# Nanobody swaps against protein-L-isoaspartate carboxylmethyltransferase

A loop histidine marked this site on protein-L-isoaspartate carboxylmethyltransferase, with acidic residues beside it and strands bearing hydrophobic and charged side chains nearby. All structures and binding outcomes here were predictions from modelled interfaces, not measurements.

Target sequence: MPFRTKELLEEWVAEFEPQTGGTIAIDVLRHDDGPGSDTGLIVVRLGRATTDVYLQPVRAGEACWEVHFNAREEHLVLDPAGVSELARELDKAVALCDFLAQKSADHIASH

Starting nanobody: QVQLVESGGGLVQPGRSLRLSCAASGYKRIPILMAWYRQAPGKQRELVASIISNGNAYYADSVKGRFTISRDNGKNTVYLQMNSLKPEDTAVYYCNVEQSDYWGQGTQVTVSS

Structure prediction before any mutation:
Amino acid sequence: MPFRTKELLEEWVAEFEPQTGGTIAIDVLRHDDGPGSDTGLIVVRLGRATTDVYLQPVRAGEACWEVHFNAREEHLVLDPAGVSELARELDKAVALCDFLAQKSADHIASH
Amino acid sequence: QVQLVESGGGLVQPGRSLRLSCAASGYKRIPILMAWYRQAPGKQRELVASIISNGNAYYADSVKGRFTISRDNGKNTVYLQMNSLKPEDTAVYYCNVEQSDYWGQGTQVTVSS
Repeated sequence: MPFRTKELLEEWVAEFEPQTGGTIAIDVLRHDDGPGSDTGLIVVRLGRATTDVYLQPVRAGEACWEVHFNAREEHLVLDPAGVSELARELDKAVALCDFLAQKSADHIASH
Repeated sequence: QVQLVESGGGLVQPGRSLRLSCAASGYKRIPILMAWYRQAPGKQRELVASIISNGNAYYADSVKGRFTISRDNGKNTVYLQMNSLKPEDTAVYYCNVEQSDYWGQGTQVTVSS
């Protein structure tokens, strides 16, 4: 099964980021060379929510991705402007998730 | 100010067990990825195990089946249960958060007859 390494994900994220206008923070972490994982870890840093999300394939070897909302210690309280900014950040997370699914499908098909 | 404090190391005989803990403080968000690394004298620091906040874990081949990483998100603490210890496990063990350049002092593990 083709590995989606940290380095490969960095290439895909770099291709995606111009589409965002540089408005969301995306980190790629190494977590891709162990049992049960063929893929590095993508983290989207939400500015107003103080909660990060991370993206993983639904299952090892699968092209589909899912978004995980990380746990919180306290209530999230935002004014309407903050809610609007979070909504824009989430729209970009959806776009990233769909982009990664397409890149993954192409990658798996050609390897 | 962030701090990482490793503990639980010691001198043990081969085949015995140790449990390491690392308390991470000063983080505004629950870390998504926490990990244990180790560094033996004269060697590069190497990844031992990592764990995502959802519990999904990775292990280096050299420790697979013997070590178990776990975490308590409520306390921002990561653990390493080390069973069936071997002399080659001798090293200073460090925890790390999200592959940052920040490192604590580590905790020494020595496995010797």

Residues were numbered sequentially along each chain, not by an antibody scheme. At the start, that histidine, target His31, met binder Leu33, Ser50, Ile52 and Tyr58. The binder's CDR1 loop also reached target Asp52 and Asn70, while CDR3 lay against target Leu29. Each trial made one or more swaps in the parent, the best design up to that point.

## Trial 1: E98I

E98I in CDR3 sharply decreased predicted affinity and was dropped. Binder Glu98 had rested on target Leu29 and formed a salt bridge with target Arg45, despite lying near the target's acidic Asp52. Isoleucine found no stable partner, and binder Gln99 lost its hold on target Arg30. The salt bridge apparently outweighed the nearby repulsion.

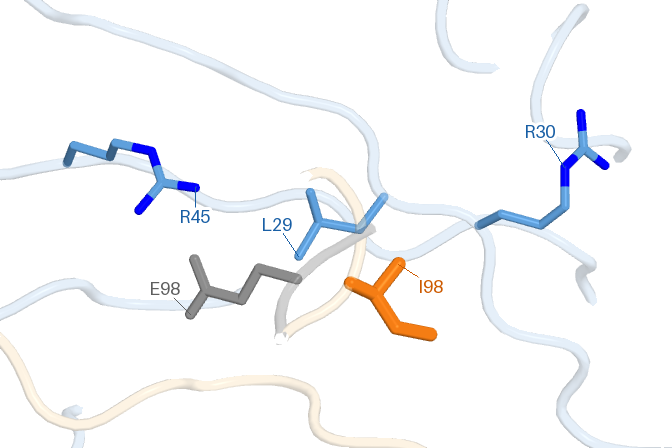
E98I beside target Leu29, Arg30 and Arg45, with the old side chain gray, the new one orange and target residues blue. Throughout, dashed lines are the polar contacts of just the one model drawn; a bond that most other predictions lack is treated as absent in the text.

## Trial 2: Q99D

Q99D in CDR3 ranked about level with the parent and was not kept. Like glutamine, aspartate touched target Leu29 and hydrogen-bonded to the target's Arg30 backbone. It gained a salt bridge with target Lys6 but gave up packing against Arg30, possibly an even trade.

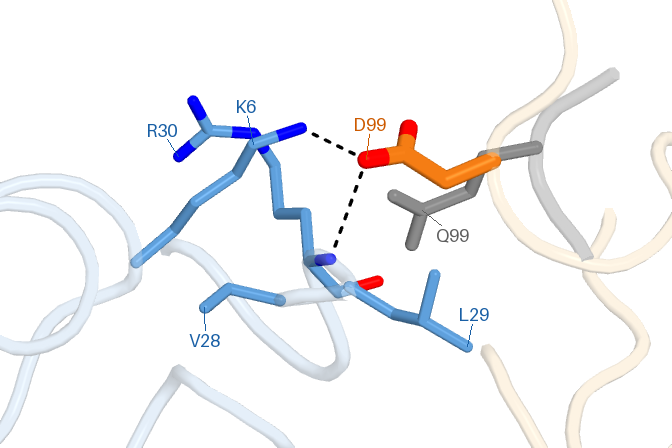
Q99D with target Lys6, Val28, Leu29 and Arg30.

## Trial 3: N54D

With N54D in CDR2, predicted affinity hardly moved, so the parent stayed. Both side chains hydrogen-bonded to target Tyr54, whose hydroxyl can donate to an amide or a carboxylate. A new bond from binder Asn56 to target His31 brought no evident benefit.

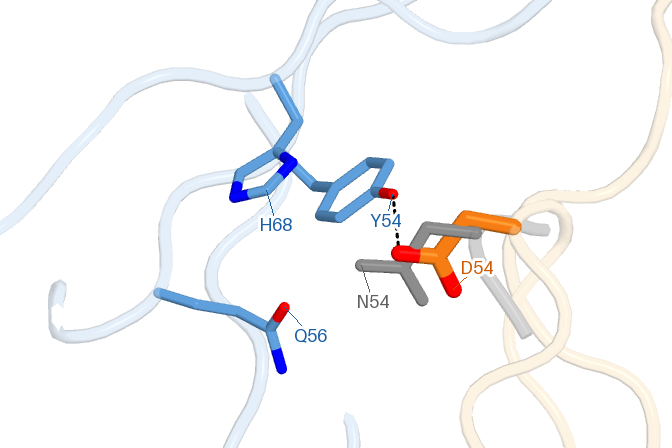
N54D with target Tyr54, Gln56 and His68.

## Trial 4: R29K, S50P, S53Y and Y58R

Together, R29K, S50P, S53Y and Y58R roughly tied with the parent, and none was carried forward. Binder Lys29 preserved arginine's salt bridge to target Asp52, and binder Arg58 lay against target His31 and Asp33 as tyrosine had. Binder Pro50 replaced a hydrogen bond to His31 with packing, while binder Tyr53 bonded to the target's Ala71 backbone instead of Asn70. Elsewhere, binder Ile30 lost contacts as binder Leu47 and Asn56 gained some, so opposing effects may have cancelled.

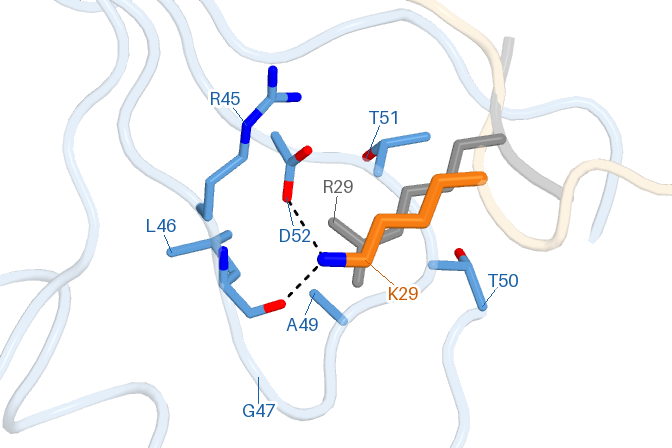
R29K with target Leu46, Thr50, Thr51 and Asp52.

## Trial 5: Y58K

Y58K in CDR2 came out ahead in the prediction and became the parent. Lysine retained tyrosine's contacts with target His31 and Asp33 and also reached target Asp32. Binder Asn56 gained hydrogen bonds to His31, and the binder's framework Lys64 met Asp33. A flexible, positive side chain plausibly suited this acidic loop, although arginine had brought no net gain alongside other swaps.

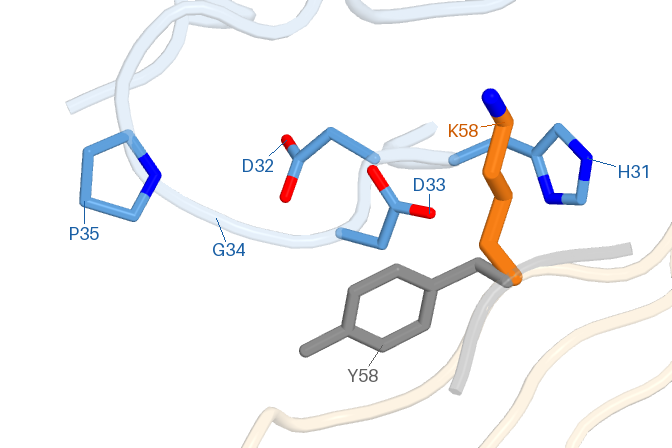
Y58K with the target loop from His31 to Pro35.

## Trial 6: E98Y

By the model, E98Y made the nanobody less likely to bind, and it was discarded. Tyrosine hydrogen-bonded to target Asp52 but gave up glutamate's contacts with target Arg45 and Leu29. Binder Arg29 also lost its bond to the target's Leu46 backbone. The new hydrogen bond seemed an incomplete substitute.

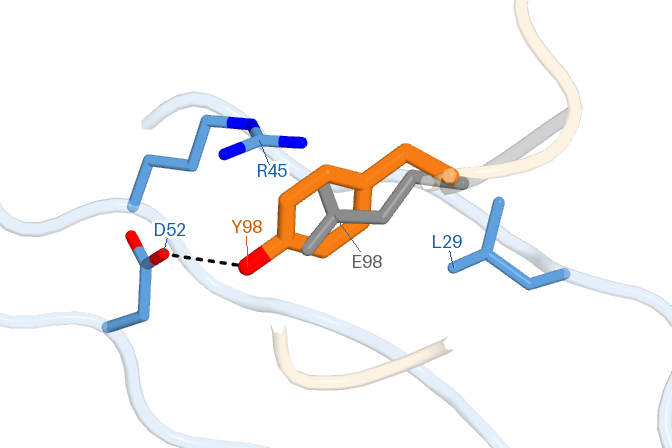
E98Y with target Leu29, Arg45 and Asp52.

## Trial 7: R29N, I32V, S50G and E98Q

The combination of R29N, I32V, S50G and E98Q ranked far worse, leaving the parent in place. The binder's neutral Asn29 and Gln98 lost the salt bridges to target Asp52 and Arg45, respectively. Its shorter Val32 still touched target Val43 and Tyr54 but no longer Asp52 or Asn70, and its Gly50 lacked the hydroxyl that had bonded to target His31. No single loss could be assigned the blame.

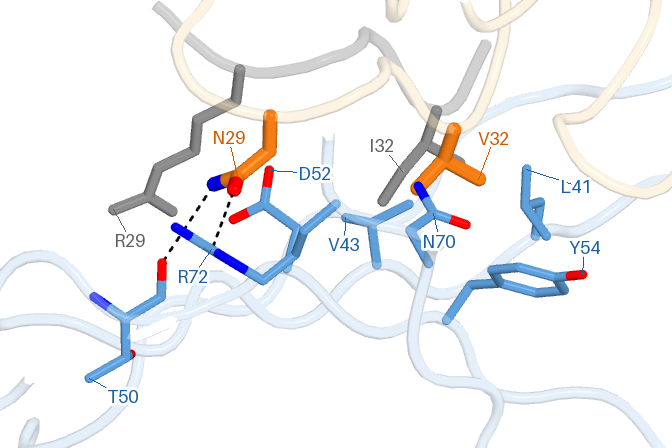
I32V and R29N with target Val43, Thr50, Asp52, Tyr54 and Asn70.

## Trial 8: I52V, N54D, Y59F and Q99M

I52V, N54D, Y59F and Q99M increased predicted affinity, and all entered the parent. Binder Met99 lost glutamine's hydrogen bond but lay across target Lys6 as well as Leu29 and Arg30. The backbone of binder Phe59 bonded to target Asp33, which tyrosine had only grazed. Binder Val52 stayed against target His31 and Tyr54 while leaving Leu41, and binder Asp54 retained the bond to Tyr54. N54D alone had been neutral earlier, hinting that the other swaps mattered, but none of them was isolated.

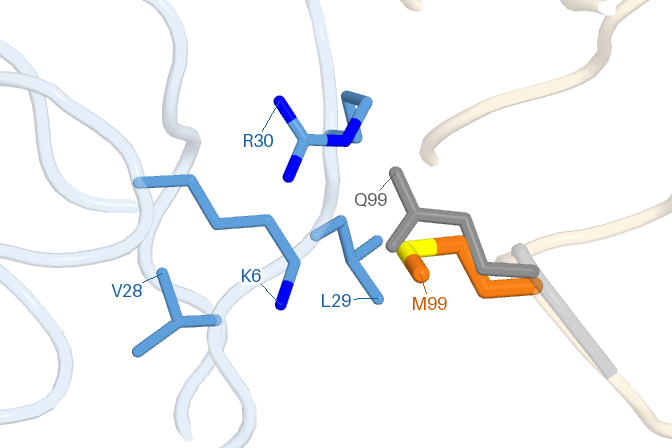
Q99M with target Lys6, Val28, Leu29 and Arg30.

## Trial 9: I30W, L33N, A57F and E98L

With I30W, L33N, A57F and E98L, the design fell far behind in the prediction and was dropped. It could not be placed reliably on the target, so no new contacts explained the result. Possible causes included removing binder Glu98's salt bridge and putting a polar group where binder Leu33 had met target Leu29, His31 and Leu41.

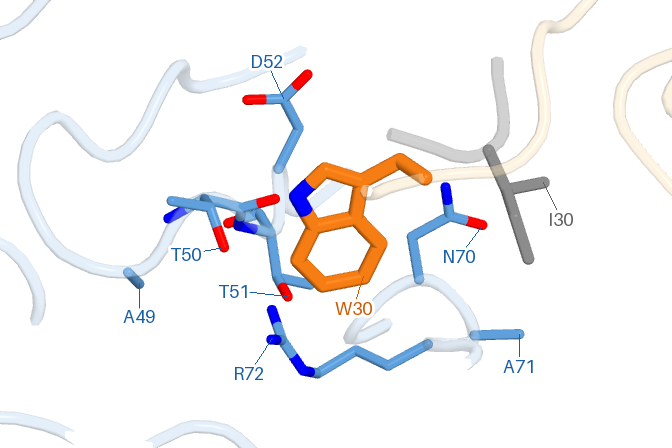
I30W laid onto the parent's pose, with target Asn70, Ala71 and Arg72.

## Trial 10: K58L

K58L ranked worse, so lysine stayed. Leucine still touched target His31 and Asp32, but lost the contact with Asp33 and the hydrogen bond to the target's Asp38 backbone. CDR1 contacts also shifted. This suggested that lysine's charged tip offered the acidic loop something hydrocarbon alone could not.

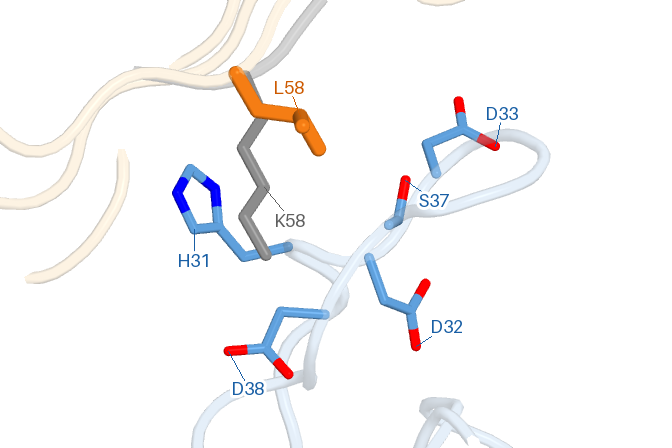
K58L with target His31, Asp32, Asp33 and Asp38.

## Trial 11: R29T, S50L, I51Y and A57Q

R29T, S50L, I51Y and A57Q left the nanobody much less likely to bind, by the model, and were set aside. No dependable arrangement emerged, leaving the cause uncertain. Threonine could not reproduce binder Arg29's salt bridge to target Asp52, nor leucine the hydrogen bond from binder Ser50 to target His31.

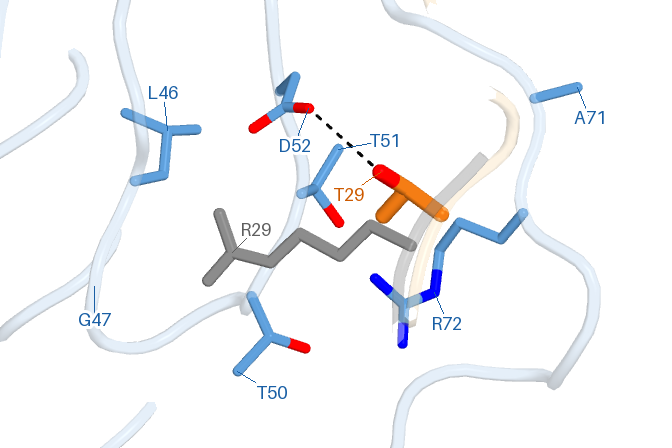
R29T with target Leu46, Thr50, Thr51 and Asp52.

## Trial 12: S50R

S50R in CDR2 caused a large decrease in predicted affinity and was rejected. Arginine formed a salt bridge with target Asp33, bonded to the target's Arg30 backbone and leaned on target His31. However, serine's hydrogen bond to His31 vanished, binder Leu33 left that histidine, and binder Lys58 left target Asp32. The bulky side chain probably disturbed a close fit.

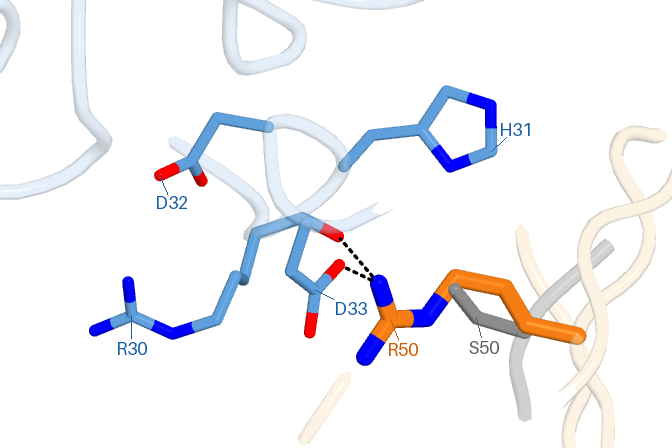
S50R with target Arg30, His31, Asp32 and Asp33.

## Trial 13: I32L, I51L, A57S and M99F

The design carrying I32L, I51L, A57S and M99F ranked far worse, and the parent stood. Binder Leu32 lost isoleucine's contact with target Asp52, and binder Phe99 lost methionine's contact with target Arg30. Binder positions 51 and 57 still only brushed target His31. These modest changes did not readily explain so large a drop.

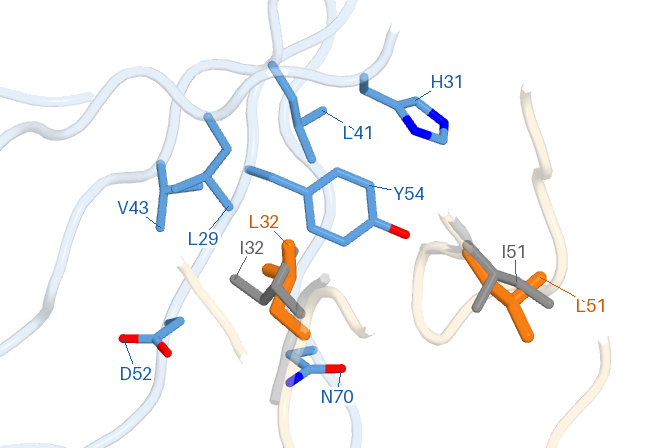
I32L and I51L with target His31, Val43, Asp52, Tyr54 and Asn70.

## Trial 14: L33F, S50H, N56D and A57I

L33F, S50H, N56D and A57I came out far behind in the prediction and were not adopted. In the parent, all these positions lay around target His31, with binder Ser50 and Asn56 hydrogen-bonding to it. Larger side chains may have crowded the histidine, but the modelled complex was too uncertain to show this.

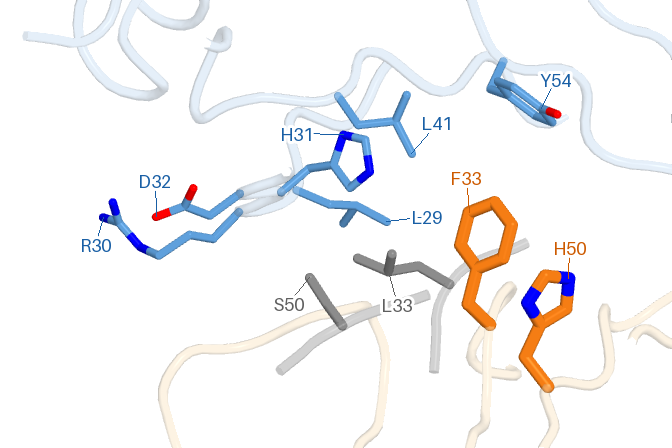
L33F and S50H with target Leu29, His31, Leu41 and Tyr54.

## Trial 15: R29E, S50T, F59W and E98D

After R29E, S50T, F59W and E98D, predicted affinity decreased steeply, and the parent was retained. Binder Glu29 paired with target Arg72, abandoning arginine's partners, target Asp52 and Thr50. Binder Ile30 also lost target Glu73. The other swapped positions kept their contacts, making the charge reversal a plausible but unproven cause.

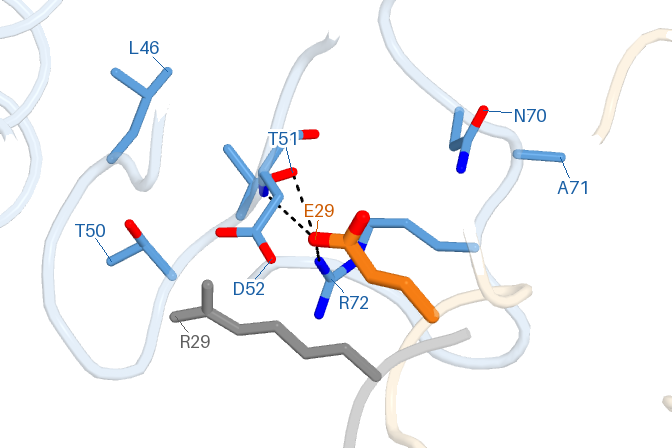
R29E with target Thr50, Thr51, Asp52 and Arg72.

## Trial 16: I30F

I30F in CDR1 left the ranking essentially unchanged and was not kept. Phenylalanine preserved the backbone bond to target Asn70 and the packing against target Ala71 and Glu73. It added contact with target Arg72, while binder Arg29 lost its bond to the target's Thr50 backbone. There appeared to be room for a ring, but no net reward.

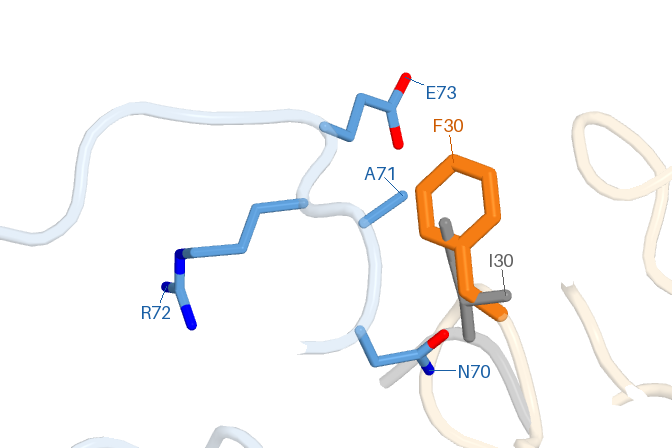
I30F with target Asn70, Ala71, Arg72 and Glu73.

## The final design: I52V, N54D, Y58K, Y59F and Q99M

The best design came from trial 8 and included Y58K from trial 5. It ranked far better than the starting nanobody, and its interface was predicted with confidence.

Final sequence: QVQLVESGGGLVQPGRSLRLSCAASGYKRIPILMAWYRQAPGKQRELVASIVSDGNAKFADSVKGRFTISRDNGKNTVYLQMNSLKPEDTAVYYCNVEMSDYWGQGTQVTVSS

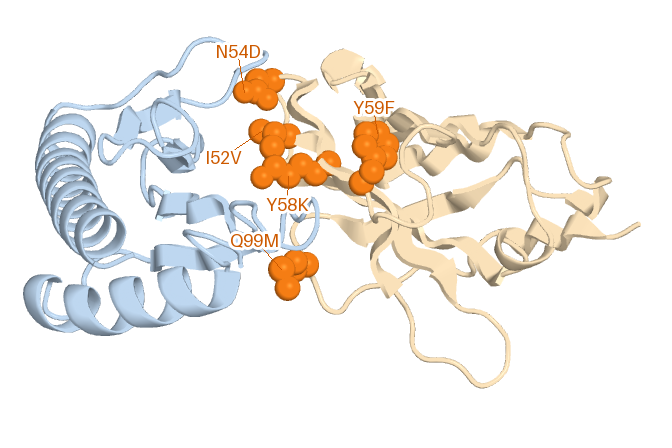
The whole final complex, with the target pale blue, the binder pale orange and side chains that differ from the start as orange spheres.

## What the target wanted from a binder

The predictions favored a close fit around target His31, supplied by the binder's aliphatic Leu33 and Val52 and its small, polar Ser50 and Asn56. At binder position 50, arginine was costly despite a new salt bridge, and only proline appeared in a variant that held level. Beside the target's Asp32 and Asp33, lysine at binder position 58 ranked above tyrosine and leucine.

Across the strands, the predictions favored complementary charges: a positive residue at binder position 29 for target Asp52, and glutamate at binder position 98 for target Arg45. Only the latter was supported by single swaps. Binder Ile32 covered target Val43 and Tyr54, and the binder's flexible Met99 spanned target Lys6, Leu29 and Arg30. Binder positions 30 and 54 tolerated the single swaps tried.

The changes to avoid, by these predictions, were removing or reversing the paired charges, replacing binder Lys58 with plain hydrocarbon, and adding bulk close to target His31.